Q: What chemical problem does this site on the flagellar protein FliS, from Sphingomonadales, pose for a nanobody?

A: It is a helical surface beside an N-terminal loop, with hydrophobic side chains lying among charges of both signs. A binder has to cover nonpolar surface without stranding charged groups away from water. All structures and binding outcomes here come from computation, and none is measured.

Q: These are the sequences, numbered consecutively along each chain rather than by an antibody scheme.

Target: MEGASPHRLVSILYEELQNALAGAIRAREGGQDVAANSQMARAKSILAALEAGLDFDRGGTLATTLCGIYRAMQRQLANTPNDVEKLNEVRSGVANLAESWRALVA

Starting nanobody: QVQLVESGGGLVQAGGSLRLSCAASRSTIRLYLMGWYRQAPGKQRELVADILDSGRIRYADSVKGRFTIARDNAKNTAYLQMNSLKPEDTAVYYCNAATLSGGILNLWGQGTQVTVSS

Here is the predicted structure of the unmutated complex.
Amino acid sequence: MEGASPHRLVSILYEELQNALAGAIRAREGGQDVAANSQMARAKSILAALEAGLDFDRGGTLATTLCGIYRAMQRQLANTPNDVEKLNEVRSGVANLAESWRALVA
Amino acid sequence: QVQLVESGGGLVQAGGSLRLSCAASRSTIRLYLMGWYRQAPGKQRELVADILDSGRIRYADSVKGRFTIARDNAKNTAYLQMNSLKPEDTAVYYCNAATLSGGILNLWGQGTQVTVSS
Repeated sequence: MEGASPHRLVSILYEELQNALAGAIRAREGGQDVAANSQMARAKSILAALEAGLDFDRGGTLATTLCGIYRAMQRQLANTPNDVEKLNEVRSGVANLAESWRALVA
Repeated sequence: QVQLVESGGGLVQAGGSLRLSCAASRSTIRLYLMGWYRQAPGKQRELVADILDSGRIRYADSVKGRFTIARDNAKNTAYLQMNSLKPEDTAVYYCNAATLSGGILNLWGQGTQVTVSS
């Protein structure tokens, strides 16, 4: 069991991304746009950090694949920030990433 | 660059309390995660507690209810209050932090000794 390894830090960020998206969705559904915007900003910050943290020299094809996924999610959040259905699609994608990531050995 | 400085360790009797502090050397850097790990002689380093900039906290099962973590984001400082200390809590305690600036940067302190005598 490693401590704050790169693998664990990414796992934590996936959890926080899911939490931020869930918070944004709940806020949109409740008509609380200021709260929703705050949660969206956190989600975007997390995605930017995940993308910036990719190691293409050591990560190879996985890093390239993750880069594409993170950029697609960033585009979706930028293009449809008020669309709860699209936010849920991103949230589901993050859940799938988190599951796959947990199965890896860092 | 950024350094983490732990303080507050020492020798204490079983049942006693200690408070650890961990401060980042540069107050302008944004730390996403701060926490403590510990390593007893001959054992692997293990998580004790961590806290996100949002305030979300995690504890190891072995310390839950006895230890409390908090942070002061303005000072880039985390605190670990350790109550009801047991001999098995004896270890070197290492501060850990992560920043999101330019990717994910993982930082470690040099460690502070905690010794709990029976």

The starting nanobody is the first baseline. One mutant combines arginine 30 to serine and leucine 31 to asparagine in CDR1 with serine 101 to arginine and asparagine 106 to aspartate in CDR3. How does it fare?

A: It is predicted to bind worse. Neither it nor the starting nanobody has a reliable placement on the target, so contacts cannot explain the difference. The baseline stays.

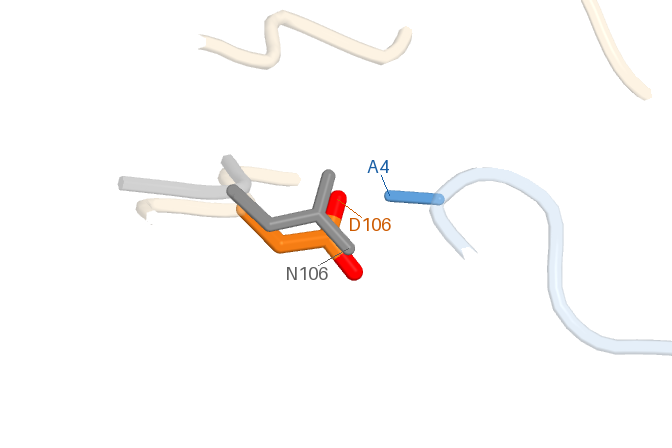
Asparagine 106 to aspartate near target Ala4, with the old binder overlaid on the new pose; old side chains are gray, new ones orange and target residues blue. Throughout, dashed lines are the polar contacts of just the one model drawn; the discussion ignores those that don't recur across predictions.

Q: What about leucine 33 to phenylalanine in CDR1, leucine 52 to alanine and aspartate 53 to alanine in CDR2, and isoleucine 104 to threonine in CDR3?

A: Computed binding goes down. The binding position is still uncertain, and no single substitution can be blamed.

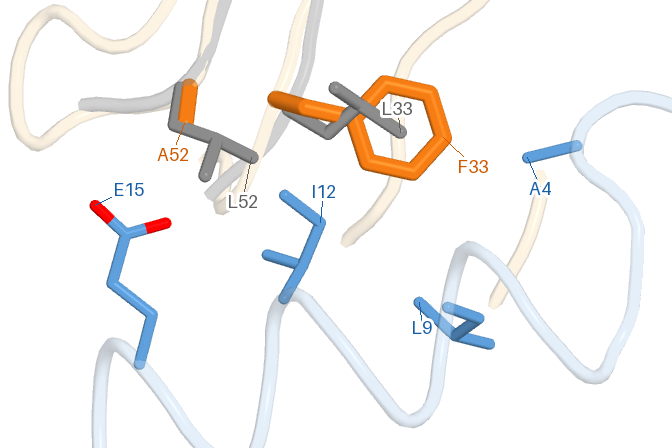
Leucine 33 to phenylalanine and leucine 52 to alanine near target Ala4, Leu9, Ile12 and Glu15, with the old binder overlaid on the new pose.

Q: And serine 54 to arginine, in CDR2?

A: It scores about level with the baseline and is not kept. The new arginine rests against the target's Arg42, where repulsion between positive charges may cancel any benefit from packing.

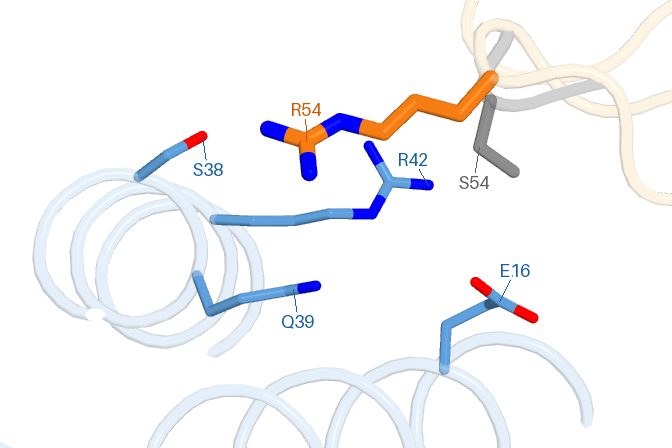
Serine 54 to arginine, with target Glu16, Ser38, Gln39 and Arg42.

Q: What happens with tyrosine 32 to phenylalanine, in CDR1?

A: This mutant is predicted to bind better and becomes the baseline. Where the tyrosine had no dependable placement, Phe32 lies against the target's Ile12, Leu13 and Glu16. Only a hydroxyl is removed, which suggests that the ring suits this largely nonpolar patch but a polar tip is costly to bury there.

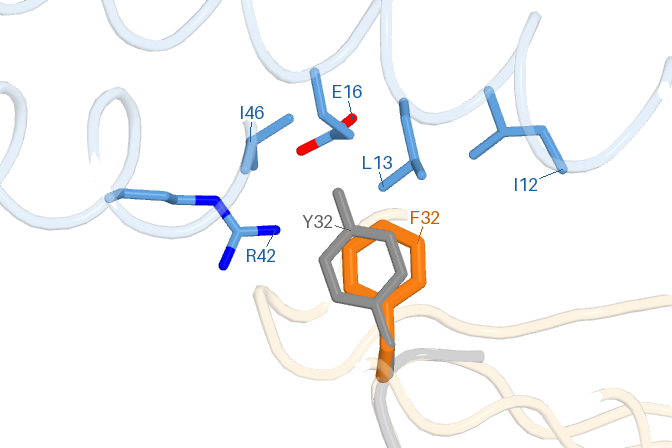
Tyrosine 32 to phenylalanine, with target Ile12, Leu13, Glu16, Arg42 and Ile46.

Q: How does phenylalanine 32 to leucine compare?

A: It is inferior by the score. Leucine keeps the contact with target Leu13 but loses Ile12 and Glu16, and the binder's Arg58 also comes away from Ile12. Being hydrophobic seems insufficient without the breadth of the ring, so Phe32 stays.

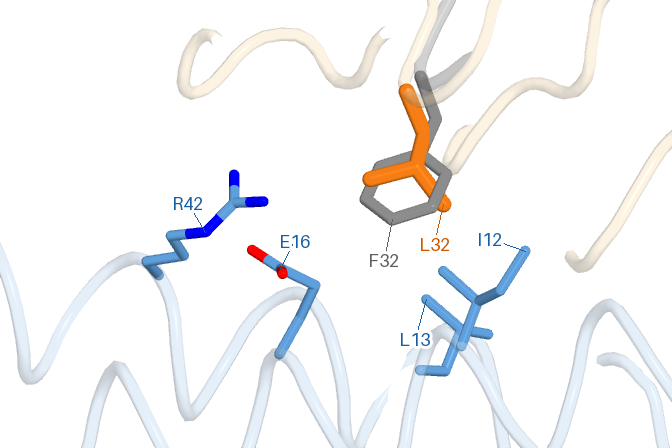
Phenylalanine 32 to leucine, with target Ile12, Leu13, Glu16 and Arg42.

Q: What of leucine 33 to phenylalanine on its own, next door in CDR1?

A: It scores below the baseline. The binder's Leu33 only grazes target Leu9, and with phenylalanine the nanobody no longer settles convincingly. The larger ring may not fit the space available.

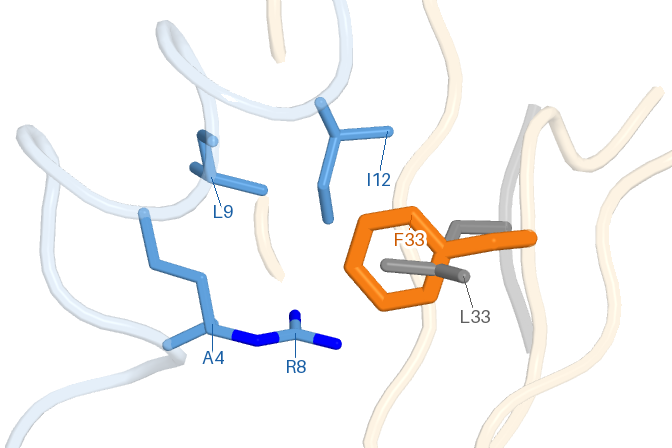
Leucine 33 to phenylalanine, with target Ala4, Arg8, Leu9 and Ile12.

Q: And phenylalanine 32 to glutamate?

A: Computed binding goes down sharply, and the placement becomes unreliable. A carboxylate replacing the ring would face the target's nonpolar Ile12 and Leu13 and its negative Glu16, probably a poor match on both grounds.

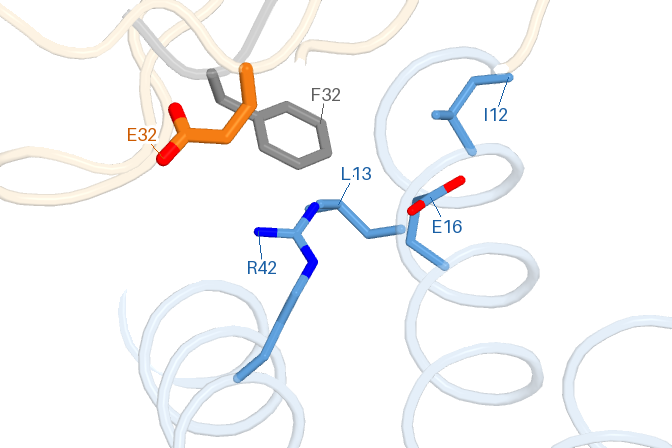
Phenylalanine 32 to glutamate, with target Ile12, Leu13, Glu16 and Arg42.

Q: Take phenylalanine 32 to asparagine, aspartate 53 to threonine, isoleucine 104 to proline and asparagine 106 to aspartate together, across all three CDRs. What results?

A: The mutant is predicted to bind far worse, with no clear binding position. Besides the ring, it gives up Asp53, which forms a salt bridge with target Arg42, and Ile104, which covers target Leu9 and Leu13. It also replaces Asn106, which touches target Leu9 and hydrogen-bonds to the Ala4 backbone. These losses cannot be weighed separately.

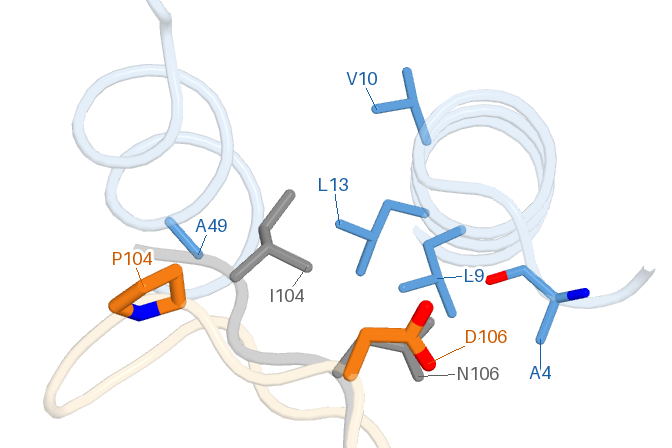
Asparagine 106 to aspartate and isoleucine 104 to proline near target Ala4, Leu9, Val10, Leu13 and Ala49, with the mutant overlaid on the earlier pose.

Q: What does phenylalanine 32 to aspartate do?

A: It scores far below the baseline and has no trustworthy pose. Like glutamate, aspartate is ill suited to covering target Ile12 and Leu13 and would bring a negative charge near Glu16. Shortening the acid evidently solves neither problem.

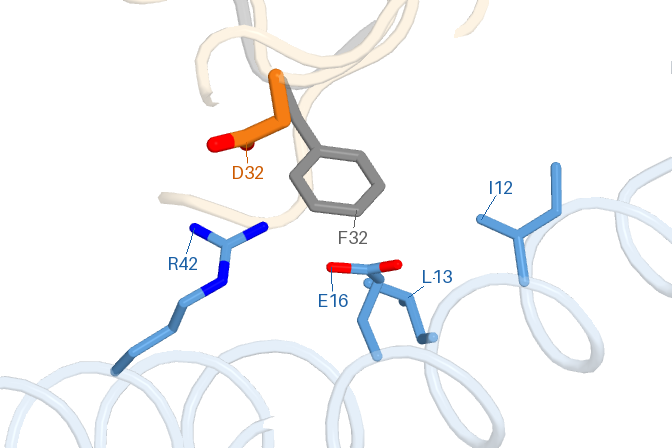
Phenylalanine 32 to aspartate near target Ile12, Leu13, Glu16 and Arg42, with the mutant overlaid on the earlier pose.

Q: How about leucine 52 to valine and arginine 58 to threonine in CDR2, with isoleucine 104 to arginine and asparagine 106 to aspartate in CDR3?

A: This mutant is superior by the score, and all four substitutions enter the baseline. Arg58 sat close to the target's Arg8, whereas neutral Thr58 packs against it, plausibly relieving repulsion. Val52 keeps target Glu16, but neither CDR2 position now touches Ile12. Arg104 has no lasting contact, and Asp106 only brushes target Gly3 and Ala4.

Elsewhere, the binder's Leu33, Leu47 and Leu100 gain contacts with target Ile12, Arg8 and Ile46 respectively, while its Tyr37 loses Gly3 and Arg8. The credit belongs to the group as a whole.

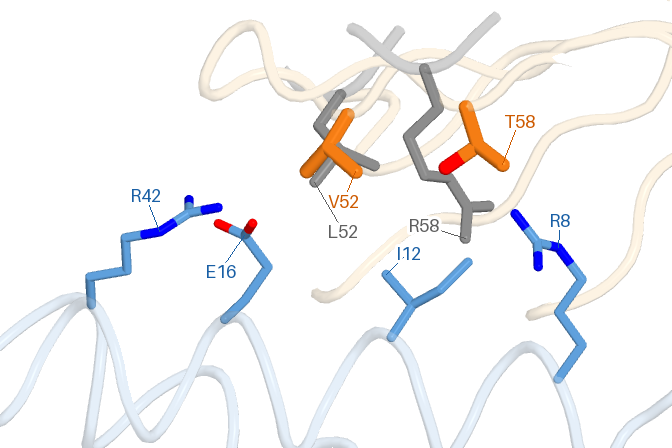
Leucine 52 to valine and arginine 58 to threonine, with target Arg8, Ile12, Glu16 and Arg42.

Q: And serine 101 to arginine alone, in CDR3?

A: Computed binding is essentially unchanged. Neither side chain makes sustained contact with the target, so the added charge seems to have little to act on. Ser101 stays.

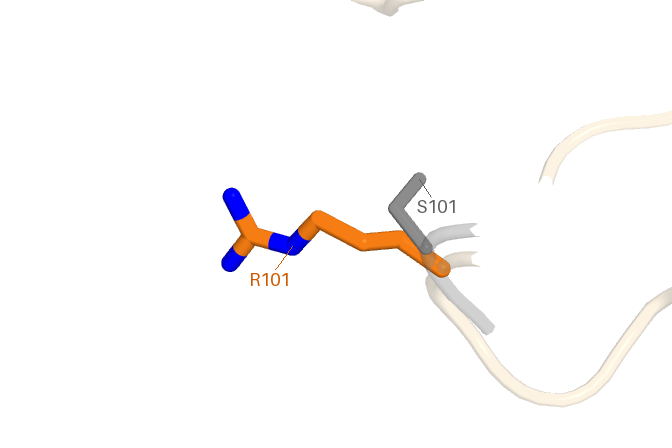
Serine 101 to arginine, with no target residue near enough to be drawn.

Q: What about aspartate 50 to glutamate, in CDR2?

A: It is predicted to bind worse. Both acids form a salt bridge with target Arg8, but the binder's Leu100 loses its contact with target Ile46. The extra methylene may preserve the ion pair at the expense of the fit elsewhere, so Asp50 stays.

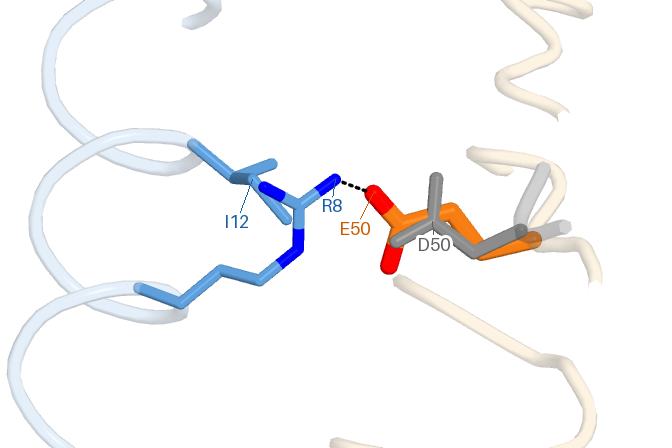
Aspartate 50 to glutamate, with target Arg8 and Ile12.

Q: How does arginine 56 to phenylalanine fare, in the same loop?

A: It is far inferior by the score, and its placement is uncertain. The binder's Arg56 lies against target Glu15 and forms salt bridges with Glu15 and Glu16. Phenylalanine offers bulk but no charge, which likely leaves this acidic patch without a suitable partner.

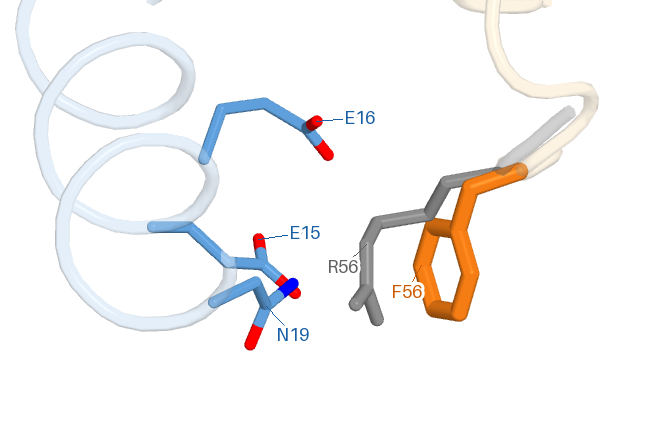
Arginine 56 to phenylalanine near target Glu15, Glu16 and Asn19, with the mutant overlaid on the earlier pose.

Q: What comes of combining leucine 33 to glycine, aspartate 53 to lysine, serine 54 to glutamate and aspartate 106 to glycine?

A: Computed binding drops steeply, and no dependable pose remains. Lysine would turn the salt bridge with target Arg42 into a meeting of like charges. Glutamate would put an acid where Ser54 hydrogen-bonds to target Glu16. The glycines remove Leu33's packing on target Ile12 and Asp106's light touch on the N-terminal loop. Any of these could contribute.

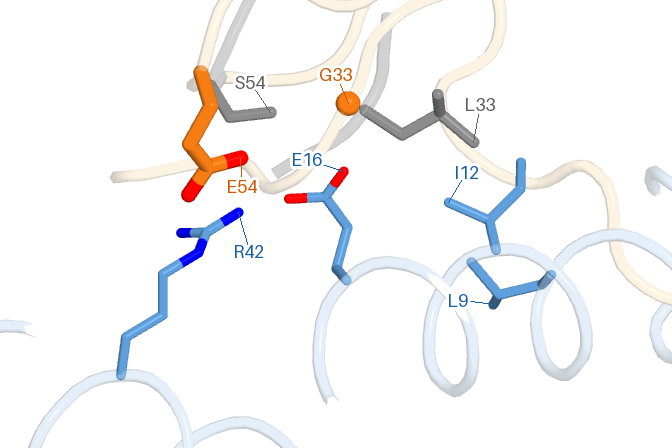
Leucine 33 to glycine and serine 54 to glutamate near target Leu9, Ile12, Glu16 and Arg42, with the mutant overlaid on the earlier pose.

Q: And phenylalanine 32 to tyrosine, aspartate 53 to glutamine and arginine 56 to leucine, with leucine 105 to histidine in CDR3?

A: The combination scores far below the baseline, without a credible placement. It restores the ring's hydroxyl, removes the charges that pair with target Arg42, Glu15 and Glu16, and puts a more polar residue where Leu105 meets target Leu9. The reversal at 32 and the loss of Arg56 each fit an earlier single substitution, but their shares here are unknown.

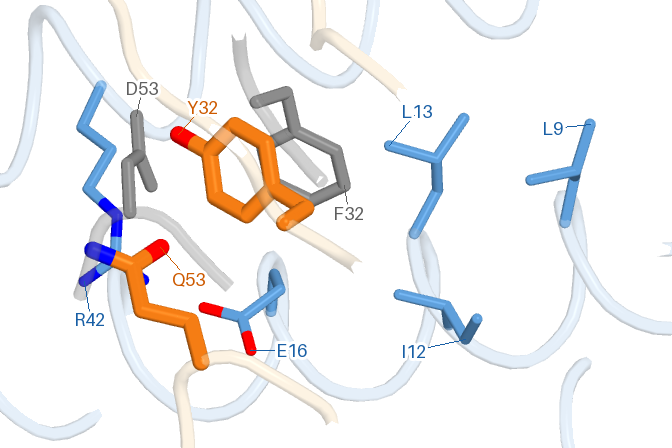
Phenylalanine 32 to tyrosine and aspartate 53 to glutamine, with target Leu9, Ile12, Leu13, Glu16 and Arg42.

Q: What does alanine 98 to leucine do, in CDR3?

A: It is predicted to bind far better and becomes the baseline. Both residues touch target Leu9, but leucine probably fills the space against it more completely. The nanobody also shifts, and its framework Tyr37 now packs against target Gly3 and hydrogen-bonds to the backbone of Gly3 and Ala4.

In exchange, the binder's Leu33 leaves target Ile12, Leu47 leaves Arg8, and Arg56 loses its salt bridge with Glu16. The gain may therefore reflect the new seating as much as the local packing.

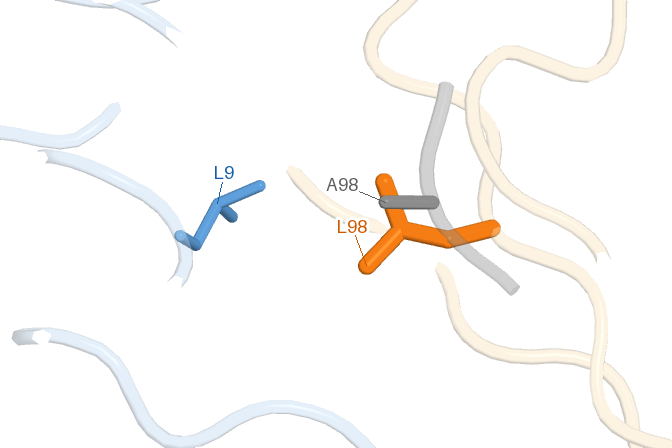
Alanine 98 to leucine, with target Leu9.

Q: And arginine 104 to phenylalanine, also in CDR3?

A: Computed binding goes down. In the shifted pose, Arg104 packs against target Glu2 and Leu9, forms a salt bridge with Glu2 and hydrogen-bonds to the Ala4 backbone. Phenylalanine keeps Leu9 and reaches target Leu13, Ala49 and Gly53, but gives up those polar bonds. The binder's Trp108 also gains a contact with Glu2 as Asp106 loses one. In this pose, the added nonpolar contact apparently does not repay the lost hold on the loop.

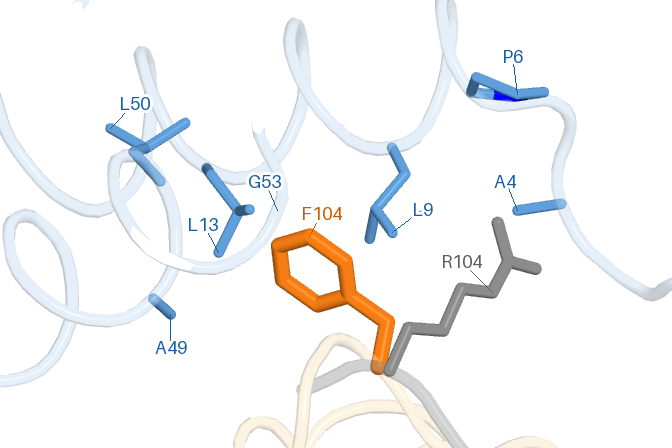
Arginine 104 to phenylalanine, with target Ala4, Pro6, Leu9, Leu13, Ala49, Leu50 and Gly53.

Q: Which design is best overall?

A: The baseline carrying Phe32, Val52, Thr58, Leu98, Arg104 and Asp106. It is predicted to bind far better than the starting nanobody, and its interface is modelled with confidence.

Final nanobody: QVQLVESGGGLVQAGGSLRLSCAASRSTIRLFLMGWYRQAPGKQRELVADIVDSGRITYADSVKGRFTIARDNAKNTAYLQMNSLKPEDTAVYYCNALTLSGGRLDLWGQGTQVTVSS

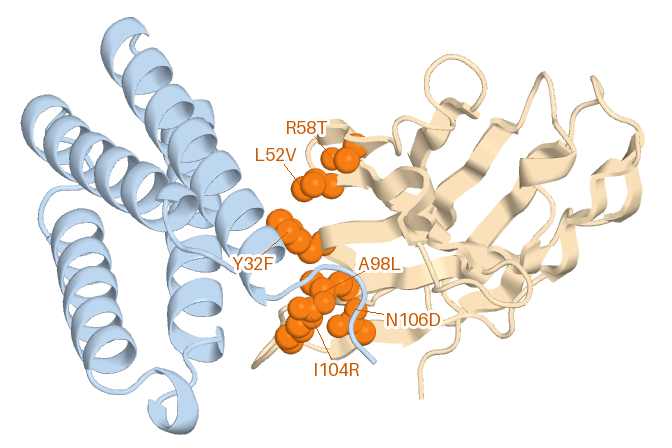
The final complex, with the target pale blue, the binder pale orange and side chains that differ from the start as orange spheres.

Q: What does this target want from a binder?

A: The predictions favor a nonpolar center with matched polar groups around it. The binder's Phe32 spans target Leu9, Ile12, Leu13 and Glu16, while Leu98 meets Leu9 and Leu100 covers Leu13 and Ala49. The aromatic ring at 32 and leucine at 98 have direct support from single substitutions.

Around that center, the predictions favor a short acid at binder position 50 for target Arg8, and arginines at 56 and 104 for Glu15 and Glu2. The binder's Asp53 pairs with target Arg42, while Ser54 and Thr58 hydrogen-bond to Glu16 and Arg8, though their individual benefit is not established. The backbone of the target's N-terminal loop takes hydrogen bonds from the binder's Tyr37, Arg104, Asp106 and Trp108.

The predictions argue against a hydroxyl, an acid or a smaller hydrophobe at 32, phenylalanine at 33, a longer acid at 50, and trading either Arg56 or Arg104 for a nonpolar ring.